# Side-chain changes in a minibinder against a LytTR family protein

Target, a LytTR family transcriptional regulator DNA-binding domain-containing protein from Eubacteriales: MVCKYIPVKTAKEIRRVYLDEILYIEKRRRQAILITESGKTVFYCNMDFLKQYVDERFLDCHRSYLFNMDKILRMADQTVYMEGGFRVFLGRECFRRGRKIFGEYIK

Starting minibinder, 88 residues: QPSPAAEALQRLMRENPEARAAFERIRAGRNIRQAERRFFRAQREYYRRRRQQVRQQLGSGEQAKDLVEDLEDEEESVEEYVERDYFQ

The site was rich in arginine, including target R29, R30 and R63 in loops and R92 in a helix. It also contained the target's polar H62 and Q78 and a stretch from F89 to G91. The binder met it mainly through its acidic fourth helix.

All structures and effects on binding were computed, and none was tested experimentally. Each variant was compared with its template, the best design up to that point. Residues belong to the binder unless assigned to the target.

## 1. E83I and Q88Y

Variant E83I/Q88Y was predicted to be a poorer binder. E83 and Q88 had both hydrogen-bonded to target Q78 and rested against target F89. The variant could not be placed reliably, but isoleucine cannot supply the side-chain hydrogen bonds of glutamate, a possible cost.

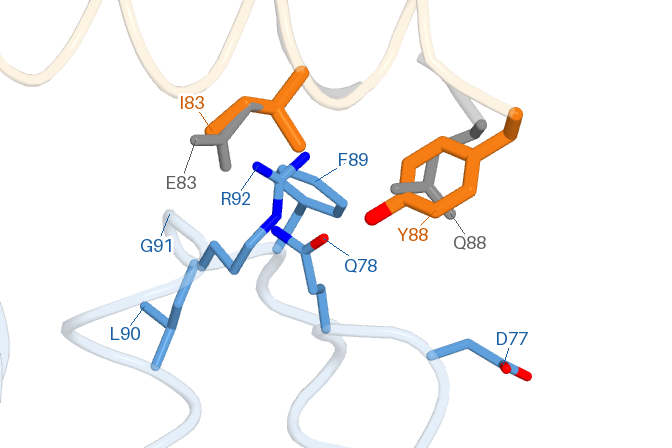
E83I and Q88Y overlaid on the template pose, with old side chains gray, new ones orange and target residues, including Q78, F89 and R92, blue. In every panel, a dashed line is a polar contact in that particular model; the text goes by what most predictions agree on, which may be fewer bonds.

## 2. D70W

Weaker binding was computed for D70W. In helix 4, D70 had formed a salt bridge with target R29. No dependable pose emerged, although exchanging a small anion for a bulky neutral ring presumably sacrificed that pairing.

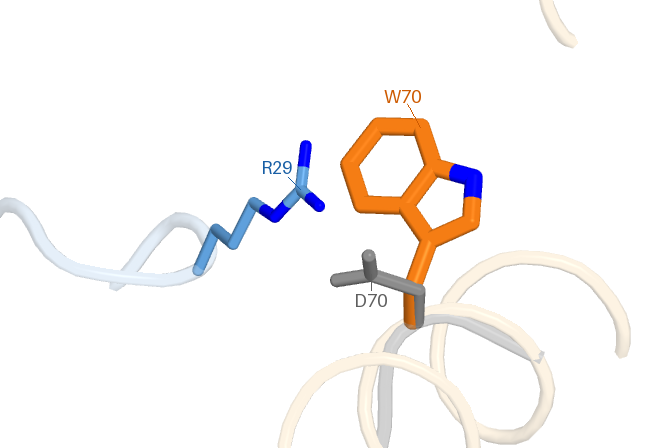
D70W overlaid on the template pose beside target R29.

## 3. D66W and F87Y

With D66W and F87Y introduced, predicted affinity fell. D66 had paired with target R30, whereas F87, in the terminal loop, only grazed target R92. The lost charge was a plausible cause, but the new geometry was uncertain and neither change was tested alone.

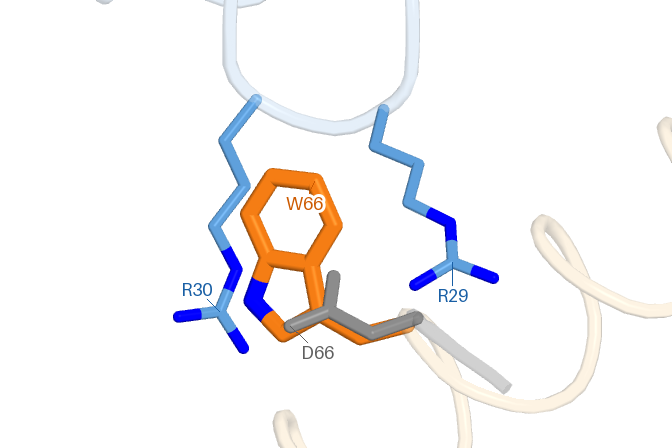
D66W with target R29 and R30.

## 4. D66Q and E80D

Modeled affinity following D66Q and E80D turned out lower. E80, in helix 4, had hydrogen-bonded to target H62 and the target G91 backbone while lying along target F89 to G91. Aspartate shortened its reach, and D66Q removed the charge facing target R30. Either could have mattered, and the pose was unresolved.

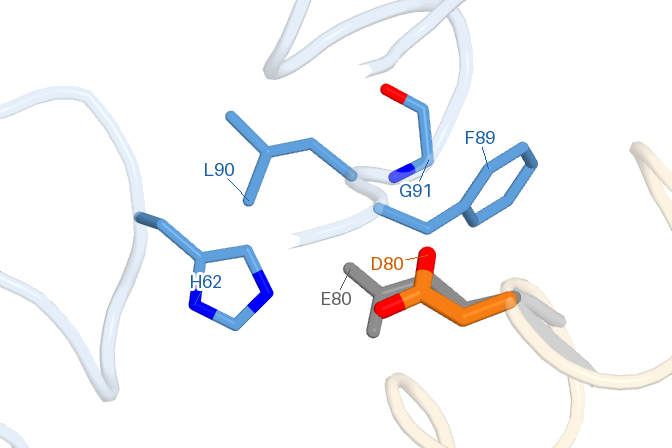
E80D overlaid on the template pose near target H62, F89, L90 and G91.

## 5. D73N and E83H

For the D73N/E83H variant, the expected strength of binding shrank. D73 had formed a salt bridge with target R63, which neutral asparagine cannot do. Histidine may also have been poorly shaped for the hydrogen bonds from E83 to target Q78 and the target R92 backbone. The new contacts could not be assigned.

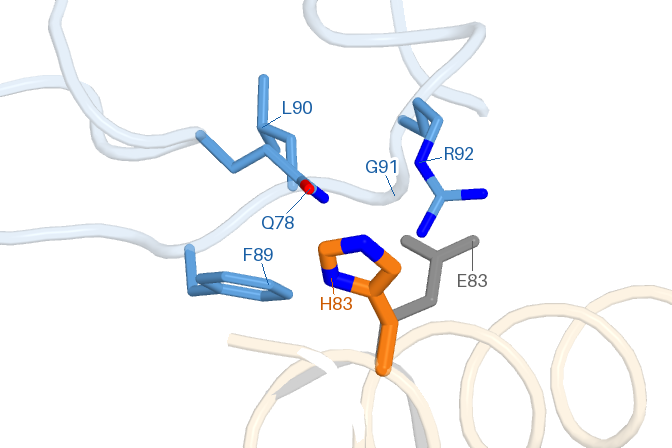
E83H overlaid on the template pose near target Q78, F89 and R92.

## 6. E69K and E72D

With E69K and E72D, the binder was predicted to grip the target less well. Within helix 4, E72 had lain against target R63 in a salt bridge, and E69 had brushed the same arginine. Lysine may have repelled it, or the shorter aspartate may have fallen out of reach; no reliable pose distinguished these possibilities.

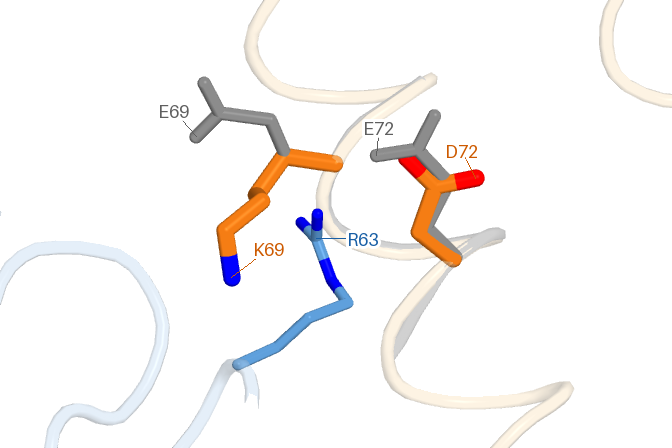
E69K and E72D overlaid on the template pose beside target R63.

## 7. E83Q

Variant E83Q behaved as an improved binder in the predictions and became the template. Glutamine kept the hydrogen bonds to target Q78 and the target R92 backbone, along with packing against target F89 and R92, but no longer against target G91. E83 had made no salt bridge, so a neutral amide of similar shape probably offered the same bonds at a lower cost of shedding water.

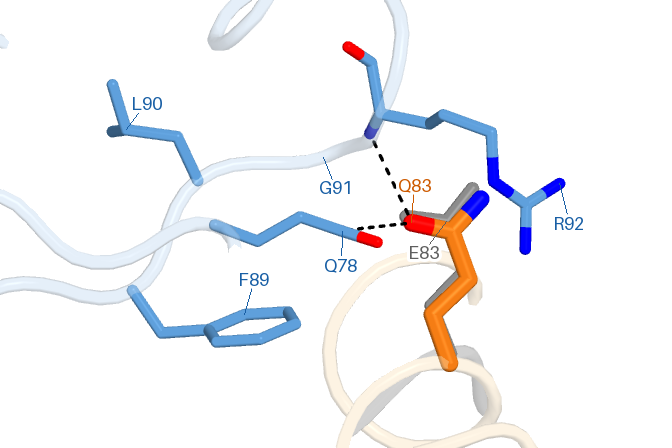
E83Q with target Q78, F89, G91 and R92.

## 8. E76L and E80Q

Much weaker binding was computed for E76L with E80Q. In the template, both glutamates had hydrogen-bonded to target H62, and E76 also lay against target H62 and R63. The variant had no trustworthy pose. Removing both charges may have undermined this polar patch, although the share of each was unknown.

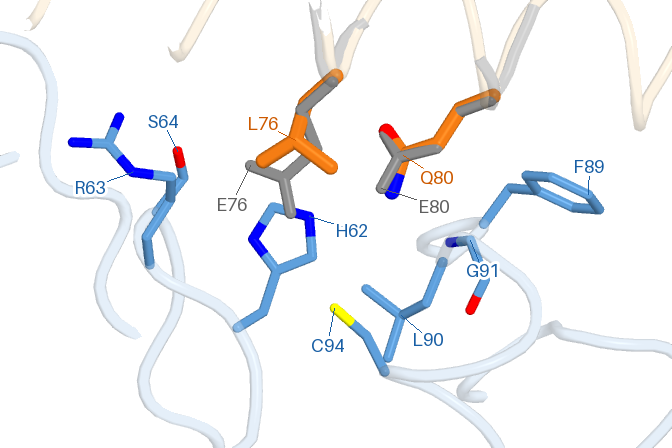
E76L and E80Q overlaid on the template pose near target H62, R63, F89 and G91.

## 9. L67Y and E80R

With L67Y and E80R introduced, modeled affinity fell sharply. L67, in helix 4, had made only glancing contact with target R29, whereas E80 was closely engaged with target H62 and F89 to G91. A longer, positive side chain probably suited that position poorly, though the variant could not be positioned with confidence.

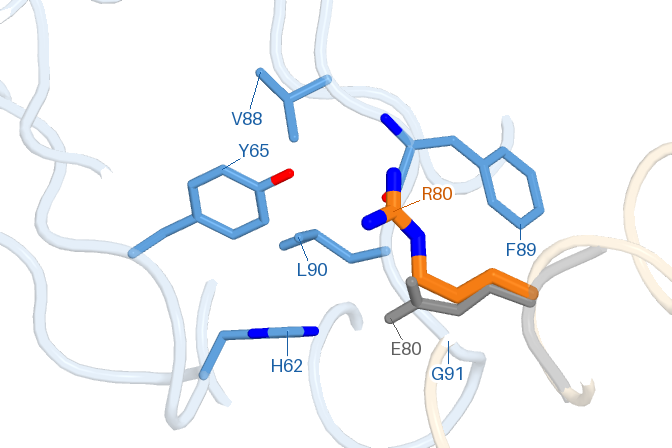
E80R overlaid on the template pose near target H62, Y65, F89 and G91.

## 10. E80D and F87W

Predicted affinity following E80D and F87W turned out far lower. Aspartate retained the charge of E80 but may have been too short to span target H62 and F89. Tryptophan added bulk where F87 had skimmed target R92. The binding geometry remained uncertain.

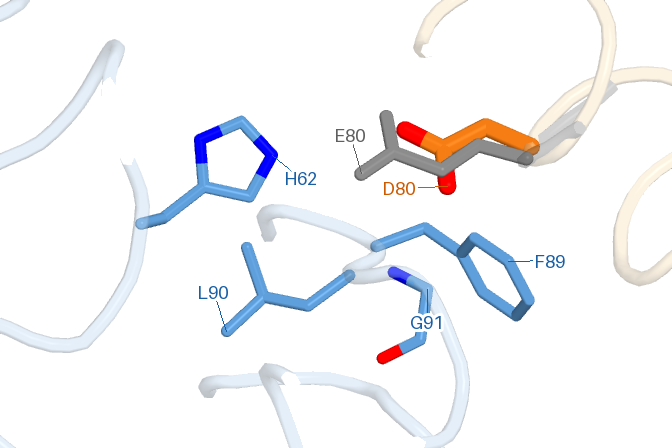
E80D overlaid on the template pose near target H62, F89, L90 and G91.

## 11. E80M and F87W

For the E80M/F87W variant, computed binding strength shrank greatly. Methionine offered length but lacked the oxygens with which E80 had bonded to target H62 and G91. No credible pose was obtained, and because variant 10 also carried F87W, the tryptophan could have contributed to both losses.

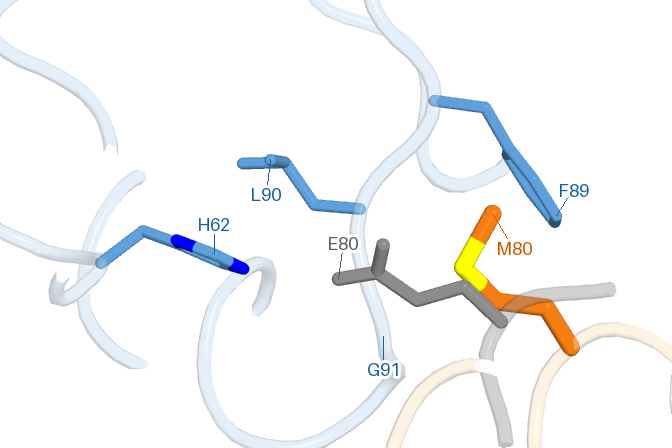
E80M with target H62, F89, L90 and G91.

## 12. E72L and E76D

With E72L and E76D, the binder was predicted to grip the target far better, and both changes entered the template. L72 gave up the salt bridge to target R63 but still packed against it. D76 lost the contacts of E76 with target H62 and formed its own salt bridge to target R63. The pair may have divided the work, with leucine covering the arginine's hydrocarbon portion and aspartate meeting its charge.

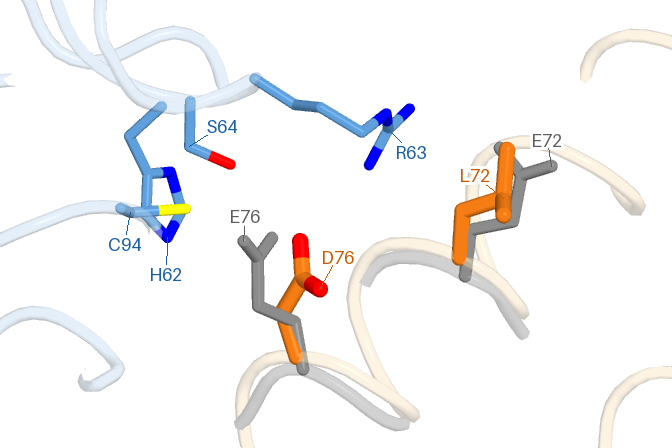
E72L and E76D with target H62, R63 and S64.

## 13. Q83S and R84M

Variant Q83S/R84M was modeled as a severely compromised binder. Both original residues had leaned on target F89, and Q83 had hydrogen-bonded to target Q78 and R92. Serine was probably too short for those bonds, but without a reliable pose or separate variants, the loss of R84 could not be discounted.

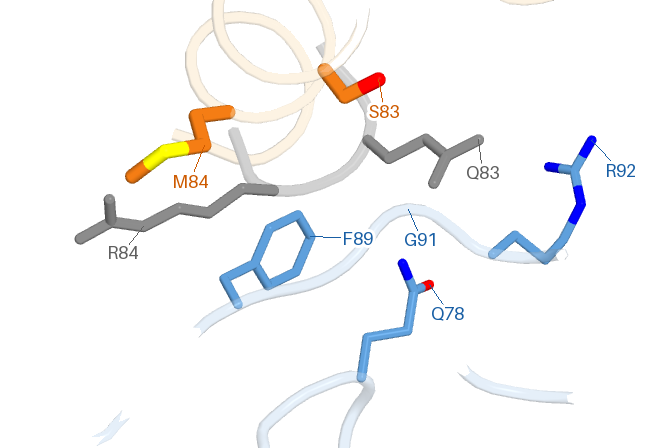
Q83S and R84M with target Q78, F89 and R92.

## 14. E69D and F87L

Tighter binding was computed for E69D with F87L, and both were carried forward. E69 had only brushed target R29 and R63, whereas D69 formed a salt bridge with the latter. D76 lost its own bridge to that arginine, and Q88 lost its packing against target F89. L87, like F87, scarcely reached target R92. With one bridge traded for another, the contacts did not clearly explain the gain.

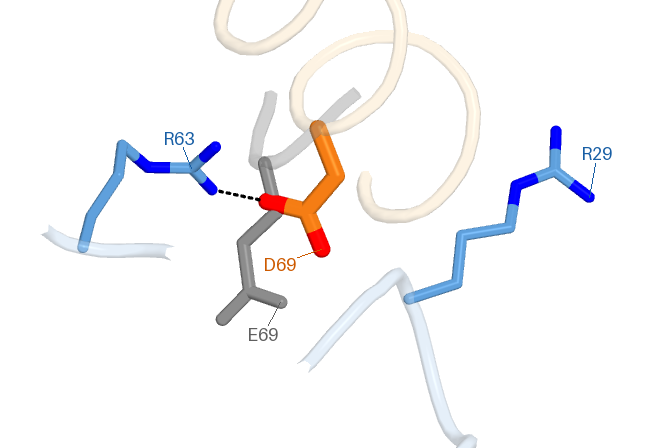
E69D with target R29 and R63.

## 15. D73W and D76S

With D73W and D76S introduced, expected affinity fell. W73 lay against target R28 instead of pairing with target R63, and S76 lost the faint contacts of D76 with target H62 and R63. E80 regained packing against target G91. The added packing apparently did not offset the removal of negative charge near the arginine.

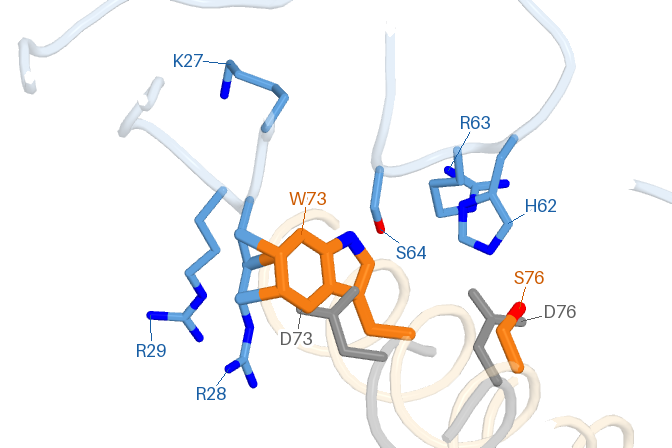
D73W and D76S with target R28, H62 and R63.

## 16. D69E

Predicted affinity following D69E was essentially unchanged, and the template kept D69. Glutamate preserved the salt bridge to target R63, and D76 recovered its own. Either acid therefore seemed adequate here, which suggested that F87L contributed to the gain in variant 14.

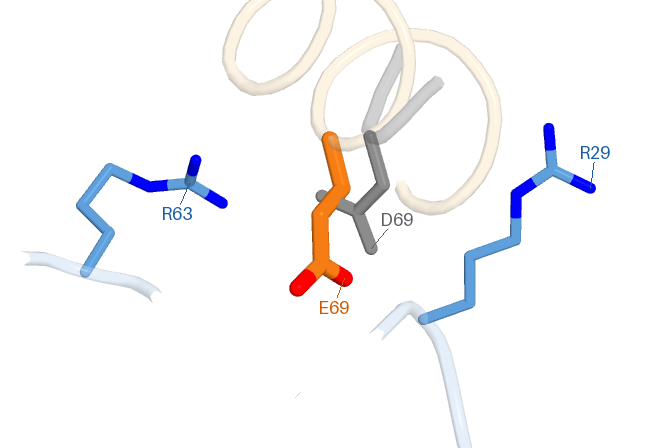
D69E with target R29 and R63.

## 17. D76E and E80D

For the D76E/E80D variant, modeled binding strength dropped steeply. E76 gained hydrogen bonds and packing with target H62 and R63. D80 kept the hydrogen bonds to target H62 and G91 but packed against target H62 instead of F89 and L90. Elsewhere, D66 lost packing against target R29, while gains included a salt bridge from D70 to target R30. Withdrawal from target F89 and L90 may have outweighed the added contacts, consistent with the other E80D variants, although that change was never isolated.

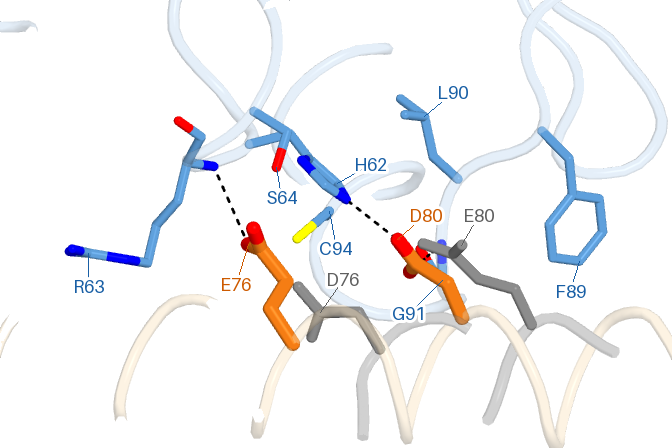
D76E and E80D with target H62, R63, F89, L90 and G91.

## Best design and target preferences

Variant 14 was the best overall and was predicted to bind far better than the starting design. It carried E69D, E72L, E76D, E83Q and F87L.

Final sequence: QPSPAAEALQRLMRENPEARAAFERIRAGRNIRQAERRFFRAQREYYRRRRQQVRQQLGSGEQAKDLVDDLLDEEDSVEEYVQRDYLQ

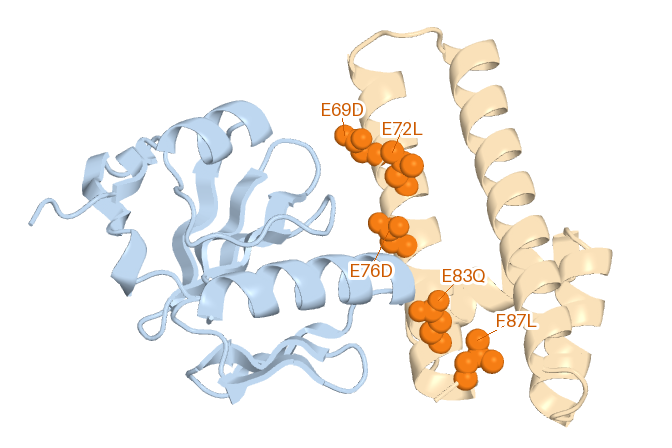
The final complex, with the target pale blue, the binder pale orange and side chains that differ from the start as orange spheres.

The predictions favored acids facing the target's arginines: E62 and D66 at target R30, D70 at target R29, D73 and either acid at position 69 at target R63, and E36 of helix 3 at target R92. Near target R63, nonpolar L72 combined with short, acidic D76 was preferred to a pair of glutamates.

Around target F89, they favored side chains long enough to pack while hydrogen-bonding, namely glutamate at position 80 and neutral glutamine at 83. R84 added packing against target F89, Q88 bonded to target Q78, and leucine appeared useful at position 87 despite little contact.

The predictions argued against replacing the acids at 66, 70 or 73 with neutral or bulky residues, and against positive charge at 69 or 80. Every variant that altered E80, or placed isoleucine, histidine or serine at 83, also fared worse. Apart from D70W, these cautions rested on paired changes and are less certain for any single residue.